# Side-chain edits to a minibinder against a Bacteroidota DUF2019 protein

The site on this DUF2019 domain-containing protein from Bacteroidota poses a problem of mixed chemistry. Its helices present greasy leucine, alanine and methionine side chains among tyrosines, histidines and lysines. A binder has to cover the nonpolar surface while accommodating the polar and charged groups beside it.

Target sequence: MTKRLEISRTEIEEKFLQHSVQHGVLYVNGDYKKANKLHKELHNLYNHAKEQREEELFSEMLDNPDEYVKLWAAIFTLKSKPDIAENILKKLSTNSKVKMTASATLHLWKEGKLELLL

Starting binder, 78 residues: SKEEIFEEFLELFKNVNDENAEDELKKFLEDLDDDVLRYILEKLRKAEEEAEDGEDGETDLSWDQIATLMAFVMMFLN

In silico complex, binder last:
Amino acid sequence: MTKRLEISRTEIEEKFLQHSVQHGVLYVNGDYKKANKLHKELHNLYNHAKEQREEELFSEMLDNPDEYVKLWAAIFTLKSKPDIAENILKKLSTNSKVKMTASATLHLWKEGKLELLL
Amino acid sequence: SKEEIFEEFLELFKNVNDENAEDELKKFLEDLDDDVLRYILEKLRKAEEEAEDGEDGETDLSWDQIATLMAFVMMFLN
Repeated sequence: MTKRLEISRTEIEEKFLQHSVQHGVLYVNGDYKKANKLHKELHNLYNHAKEQREEELFSEMLDNPDEYVKLWAAIFTLKSKPDIAENILKKLSTNSKVKMTASATLHLWKEGKLELLL
Repeated sequence: SKEEIFEEFLELFKNVNDENAEDELKKFLEDLDDDVLRYILEKLRKAEEEAEDGEDGETDLSWDQIATLMAFVMMFLN
């Protein structure tokens, strides 16, 4: 019987940190094809964490000082811990490098459309 | 035409700077009729699907940029 490959919690965390920051750089540079590639990788990490019941790693990242990390961590925490994630996104939406995306994320969440980012 | 307005919306987004981008986008959208807003949203929804699938879309926007624009359009449909 063939098992699906498991990804360690540490590997998910390391890739998430790397990809969220790198996605932010590519976003600013207008490299939409590479940004989409990293968005897909972030999507896959989110699903792996959910399948392995390790979603809490994202809420632990909400304290990271990097605003791109905070943004993606909050996106991935909204469904499981909405109050905490909403607070982070509200702060990001007022004064940060990601304020437009954070504001949009809050609105998508309010409309039940978060899946467009996930 | 609705298509011309959609193209104008995309050009606006590509040319705004970060400091006033949100306000400029909202100003553009606030005066549009619901049928135009729904047309724009449908075009964006198709573009989002293409970006998510890794296809080269017509917009030259990233997946998250498209989702961001959809969020702003939805603000004026309520």

All structures and changes in binding described here are computed, not measured. Each variant is made from the best design so far, called the parent sequence, and is compared with it. Edited residues always belong to the binder.

## 1. Ala21→Val

Ala21, in helix 2, only grazes target Met100. Ala21→Val is predicted to reduce affinity sharply. Valine makes fuller contact with Met100, so the contacts alone do not explain the loss. Its branched side chain may suit the helix less well than alanine.

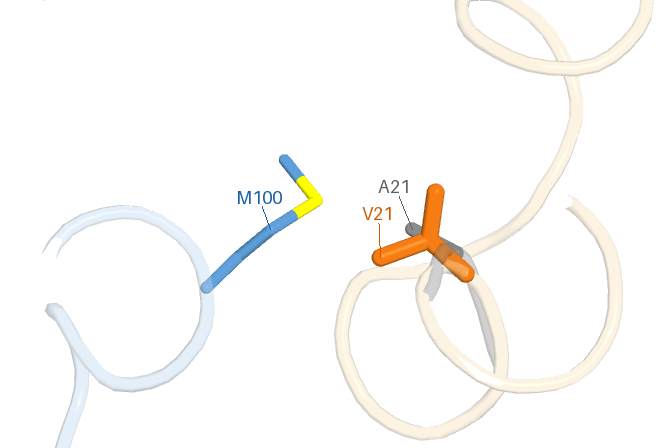
Ala21→Val beside target Met100, with the old side chain in gray, the new one in orange and target residues in blue. The close-ups each come from a single predicted structure, whose polar contacts are dashed; the text counts only contacts that most of the models share.

## 2. Ala51→Gln + Leu61→Trp

Ala51, in helix 3, lightly brushes target Asn36, and loop residue Leu61 skims target Tyr32 and Asn36. Given both edits, the binder will likely bind about as well as before. Gln51 remains marginal, while the Trp61 backbone hydrogen-bonds to Asn36. Other contacts shift, including the loss of the salt bridge from binder Asp56 to target Lys33, and gains and losses may cancel.

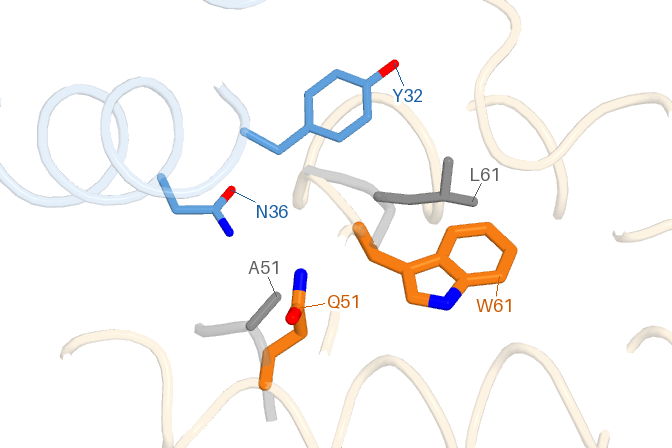
Leu61→Trp and Ala51→Gln with target Tyr32 and Asn36.

## 3. Glu22→Met

Glu22, in helix 2, hydrogen-bonds to target Ser103. The methionine variant is predicted to underperform the parent sequence by a wide margin. It cannot be placed reliably on the target. Methionine has similar reach but no carboxylate, which suggests that the polar tip matters.

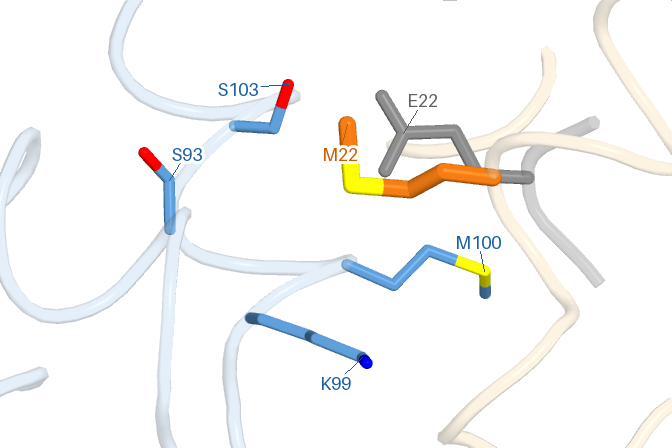
Glu22→Met with target Ser93, Lys99, Met100 and Ser103.

## 4. Glu22→Leu + Phe72→Met

This variant replaces the hydrogen-bond partner of target Ser103 along with Phe72, which lies against target Met100 from helix 4. The binder ends up with far weaker predicted binding, and its docking is uncertain. Losing the carboxylate could be enough, so the effect of removing the aromatic ring remains unknown.

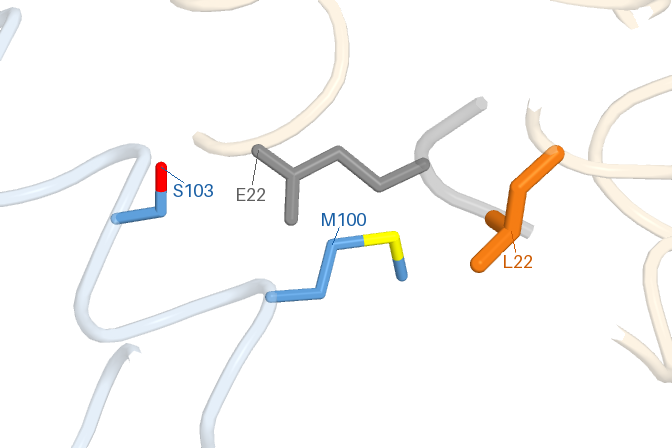
Glu22→Leu near target Met100 and Ser103, with the variant laid onto the parent's pose.

## 5. Ala51→Ile

Ala51 has only its slight contact with target Asn36. Ala51→Ile is predicted to preserve affinity. Isoleucine rests against Asn36, and its backbone hydrogen-bonds to target Lys40. Extra hydrocarbon probably earns little beside such polar residues, and the parent sequence is retained.

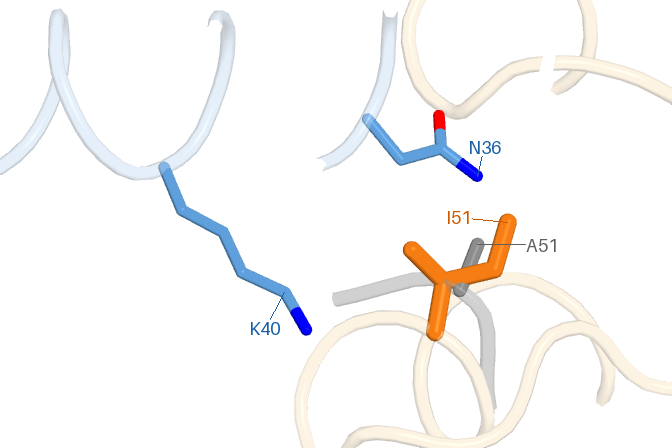
Ala51→Ile with target Asn36 and Lys40.

## 6. Met74→Arg

Met74, in helix 4, leans on target Lys113. With arginine here, the binder will likely bind no differently. Arg74 forms a salt bridge with target Glu111 but also holds its positive charge close to Lys113. The attraction and repulsion plausibly offset each other.

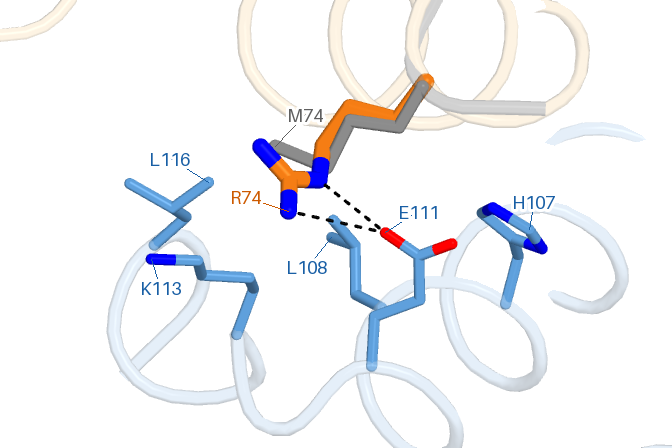
Met74→Arg among target His107, Leu108, Glu111, Lys113 and Leu116.

## 7. Ala67→Leu

Ala67, in helix 4, sits against target Leu116 and Leu117. The leucine variant is predicted to fall far short of the parent sequence, and no dependable binding geometry emerges. Although leucine matches its neighbors chemically, the helix probably lies too close to them to admit a larger side chain.

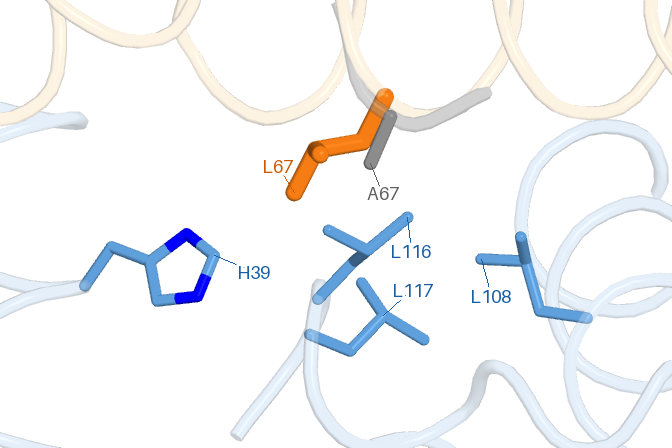
Ala67→Leu with target His39, Leu108, Leu116 and Leu117.

## 8. Glu22→Asn

Here an amide replaces the carboxylate that bonds to target Ser103. Predicted binding ends up much worse, again without a well-defined complex. Asparagine can form hydrogen bonds but is shorter and neutral, so the position appears to need glutamate's reach, its charge, or both.

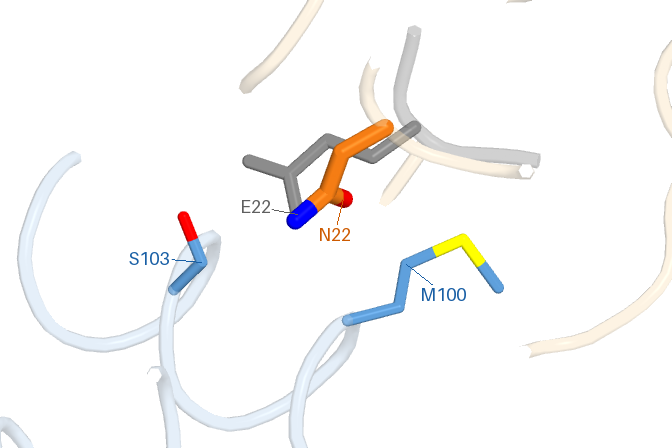
Glu22→Asn with target Met100 and Ser103.

## 9. Ser62→Thr + Trp63→Leu

Ser62, in the loop before helix 4, contacts target Tyr32. Trp63 starts that helix, touching target His39 and Leu118 and hydrogen-bonding to the backbone of target Leu116, while its own backbone bonds to target Asn36. Together the edits are predicted to enhance affinity, and this variant becomes the parent sequence.

Thr62 stays on Tyr32. Leu63 keeps the backbone bond and nestles against Asn36 and His39, giving up Leu116 and Leu118. Elsewhere, binder Phe72 reaches target Ala104 and the Ala51 backbone bonds to target Lys40, while binder Ala71 leaves target His107. A smaller side chain at 63 may let the helix seat better, but neither edit can be credited alone.

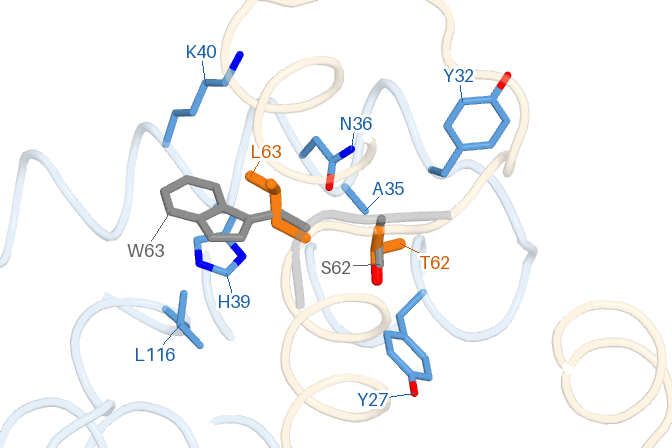
Trp63→Leu and Ser62→Thr with target Tyr27, Tyr32, Ala35, Asn36, His39, Lys40 and Leu116.

## 10. Ala51→Lys + Gln65→Met

Ala51 now bonds through its backbone to target Lys40, and Gln65, in helix 4, lies on target Tyr27. Given these edits, the binder will likely bind far worse. Lys51 keeps the backbone bond and Met65 contacts both Tyr27 and Tyr32, but the target's Tyr32 loses its hydrogen bond to binder Asp60, and its Ala104 loses Phe72. Either a positive charge near Lys40 or the missing amide at 65 could be responsible.

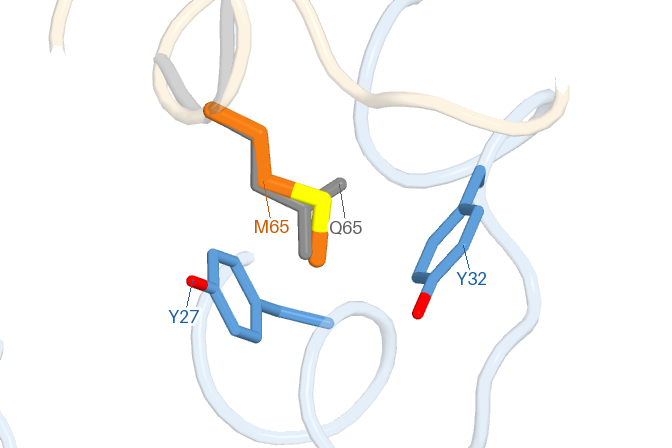
Gln65→Met with target Tyr27 and Tyr32.

## 11. Leu61→Val + Leu63→Ser

Leu61 is in slight contact with target Tyr32 and Asn36, and Leu63 fits against Asn36 and His39. The variant with both edits is predicted to underperform the parent sequence badly, and its position on the target is unresolved. Serine probably removes useful nonpolar bulk at 63, although valine at 61 may also contribute.

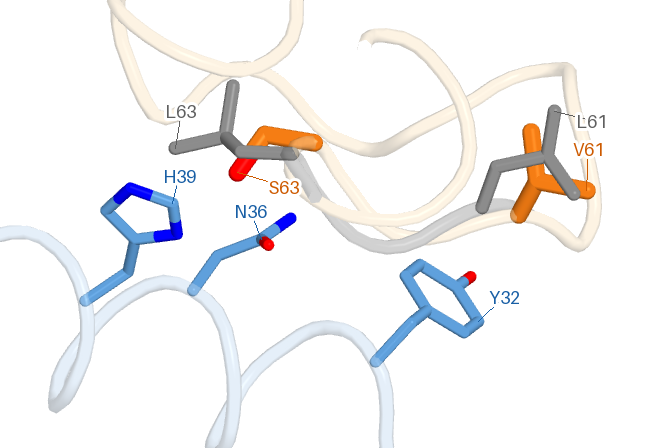
Leu63→Ser and Leu61→Val near target Tyr32, Asn36 and His39, with the variant laid onto the parent's pose.

## 12. Ala67→Ile

Ala67 still faces target Leu116 and Leu117. With isoleucine, the binder ends up far weaker in predicted binding. Ile67 touches both leucines, but binder Met70 comes away from Leu116, Leu63 loses its packing against target Asn36, and the Ala51 bond to target Lys40 breaks. As with leucine, the extra bulk probably displaces the helix.

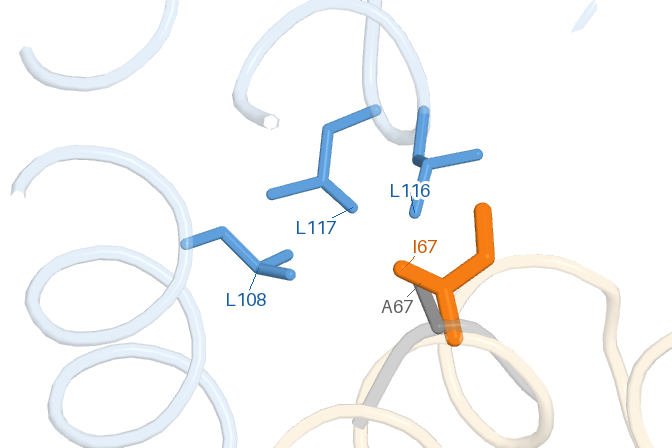
Ala67→Ile with target Leu108, Leu116 and Leu117.

## 13. Asp60→Thr

Loop residue Asp60 lies against target Tyr32 and hydrogen-bonds to it. Asp60→Thr is predicted to leave affinity about the same. Threonine keeps the contact without the hydrogen bond, which suggests that this bond adds little. The parent sequence stays.

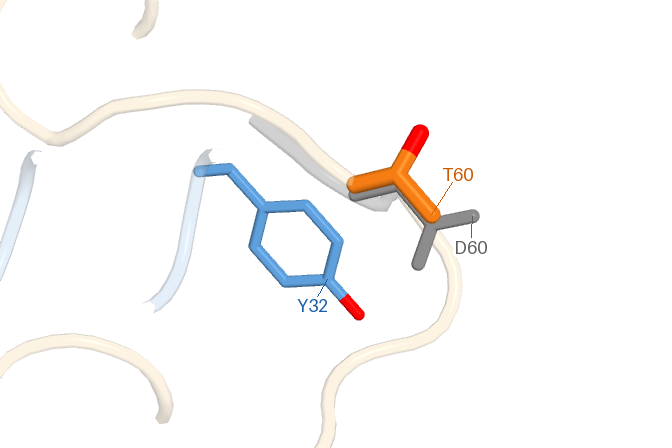
Asp60→Thr with target Tyr32.

## 14. Phe13→Val + Ala51→Thr

Phe13 reaches target Met100 from helix 1, and the Ala51 backbone bonds to target Lys40. With both edits, the binder will likely bind much worse. Val13 makes no consistent target contact, Thr51 trades the Lys40 bond for contact with target Asn36, and binder Phe72 leaves target Ala104. Since position 51 tolerated isoleucine, the lost phenyl ring is the likelier cause, though it is not tested alone.

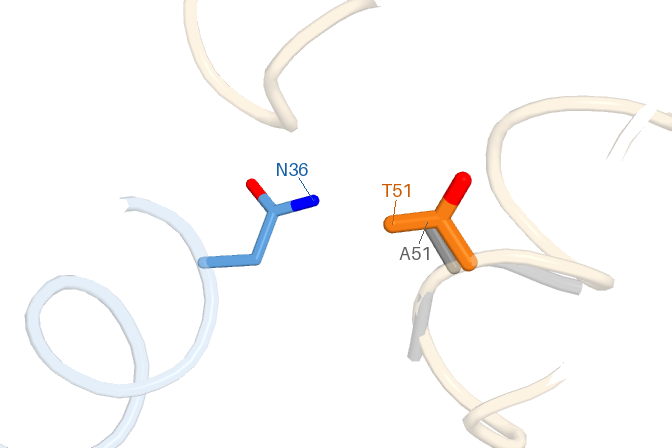
Ala51→Thr with target Asn36.

## 15. Thr62→Ser + Met75→Lys

Thr62 rests on target Tyr32, and Met75, late in helix 4, on target His107. This variant is predicted to bind far less well than the parent sequence. Both new residues keep those partners, but the links from binder Ala51 to target Lys40 and from binder Phe72 to target Ala104 disappear. Both links arrived with variant 9, so threonine's methyl group may support that arrangement. A new charge beside His107 could also be costly.

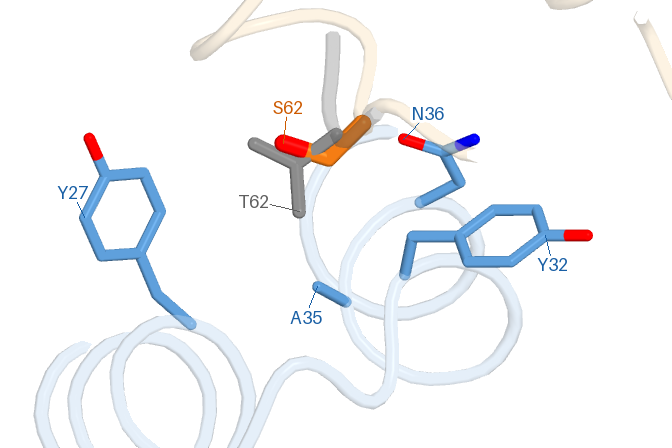
Thr62→Ser with target Tyr27, Tyr32, Ala35 and Asn36.

## 16. Glu52→Arg

Glu52, in helix 3, hydrogen-bonds through its backbone to target Lys40. With arginine, the binder ends up with stronger predicted binding, and the edit is carried forward.

Arg52 keeps that bond and adds hydrogen bonds to the backbone of target Glu115 and Leu116. Its long side chain ends in a guanidinium group, which can donate to backbone carbonyls as a carboxylate cannot. This likely outweighs the loss of the bonds from binder Ala51 to Lys40 and from binder Asp64 to target His23.

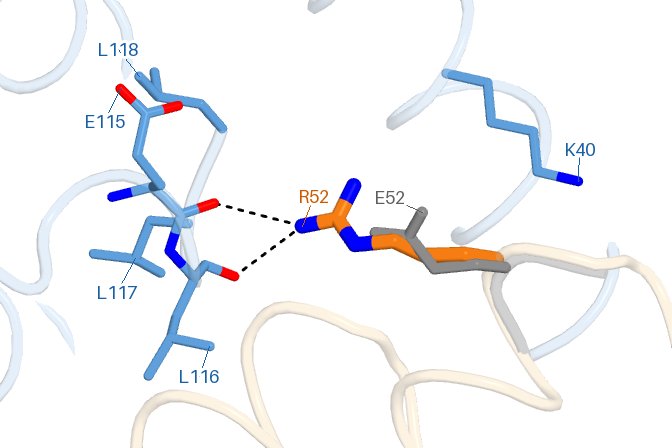
Glu52→Arg with target Lys40, Glu115, Leu116, Leu117 and Leu118.

## 17. Glu22→Thr + Ala67→Leu

Glu22 bonds to target Ser103, and Ala67 abuts target Leu116 and Leu117. The two edits are predicted to reduce affinity greatly. Thr22 loses Ser103 and only brushes target Lys99 and Met100, while Leu67 still meets both leucines. Binder Asp64 gains bonds to target His23 and His39, but Arg52 releases target Glu115. The result fits the earlier losses at both positions, without separating them.

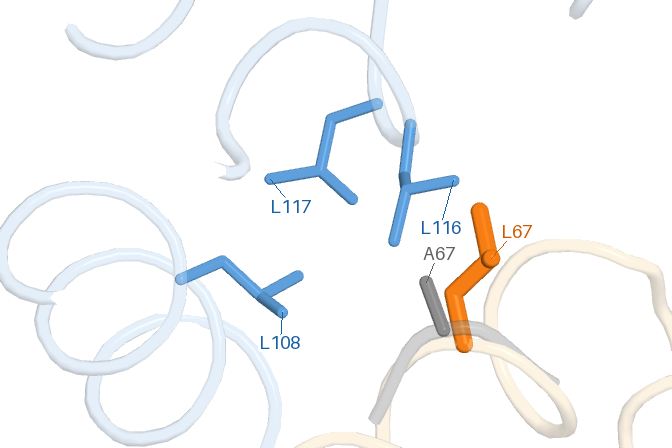
Ala67→Leu with target Leu108, Leu116 and Leu117.

## 18. Asp60→Gly

Asp60 retains its contact and hydrogen bond with target Tyr32. Given glycine, the binder will likely bind about as well as the parent sequence, which is kept. Gly60 scarcely reaches Tyr32, and binder Asp56 settles against target Lys33. As with threonine, the aspartate side chain appears dispensable.

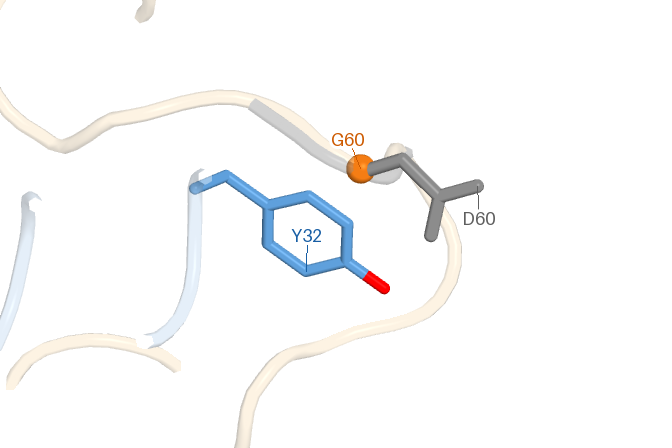
Asp60→Gly with target Tyr32.

## What the predictions favor

The best design is variant 16, which carries Glu52→Arg + Ser62→Thr + Trp63→Leu. It is predicted to bind far better than the starting binder, and its interface is modelled with confidence.

Final sequence: SKEEIFEEFLELFKNVNDENAEDELKKFLEDLDDDVLRYILEKLRKAEEEARDGEDGETDLTLDQIATLMAFVMMFLN

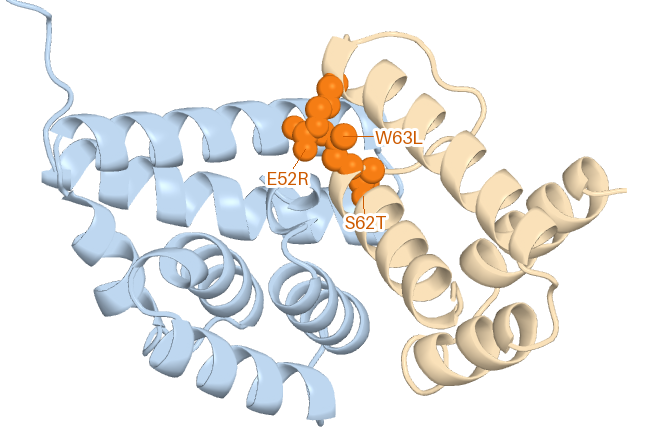
The final complex, with the target in pale blue, the binder in pale orange and side chains that differ from the start as orange spheres.

Helix 4 carries much of the interface. The predictions favor a small residue at binder position 67, where alanine fits against target Leu116 and Leu117. They also favor threonine at 62 paired with leucine at 63, against target Tyr32, Asn36 and His39. Outside that segment, they favor glutamate at 22 for target Ser103, a long hydrogen-bond donor such as arginine at 52 for the backbone of target Glu115 and Leu116, and alanine over valine at 21.

Binder Phe13 and Phe72 on target Met100, Gln65 on target Tyr27 and Met75 on target His107 seem worth keeping, although each was changed only alongside another edit. Positions 51, 60 and 74 accept some substitutions with no predicted gain. The changes to avoid are added bulk at 21 or 67, nonpolar or short neutral residues at 22, and probably a small polar residue at 63.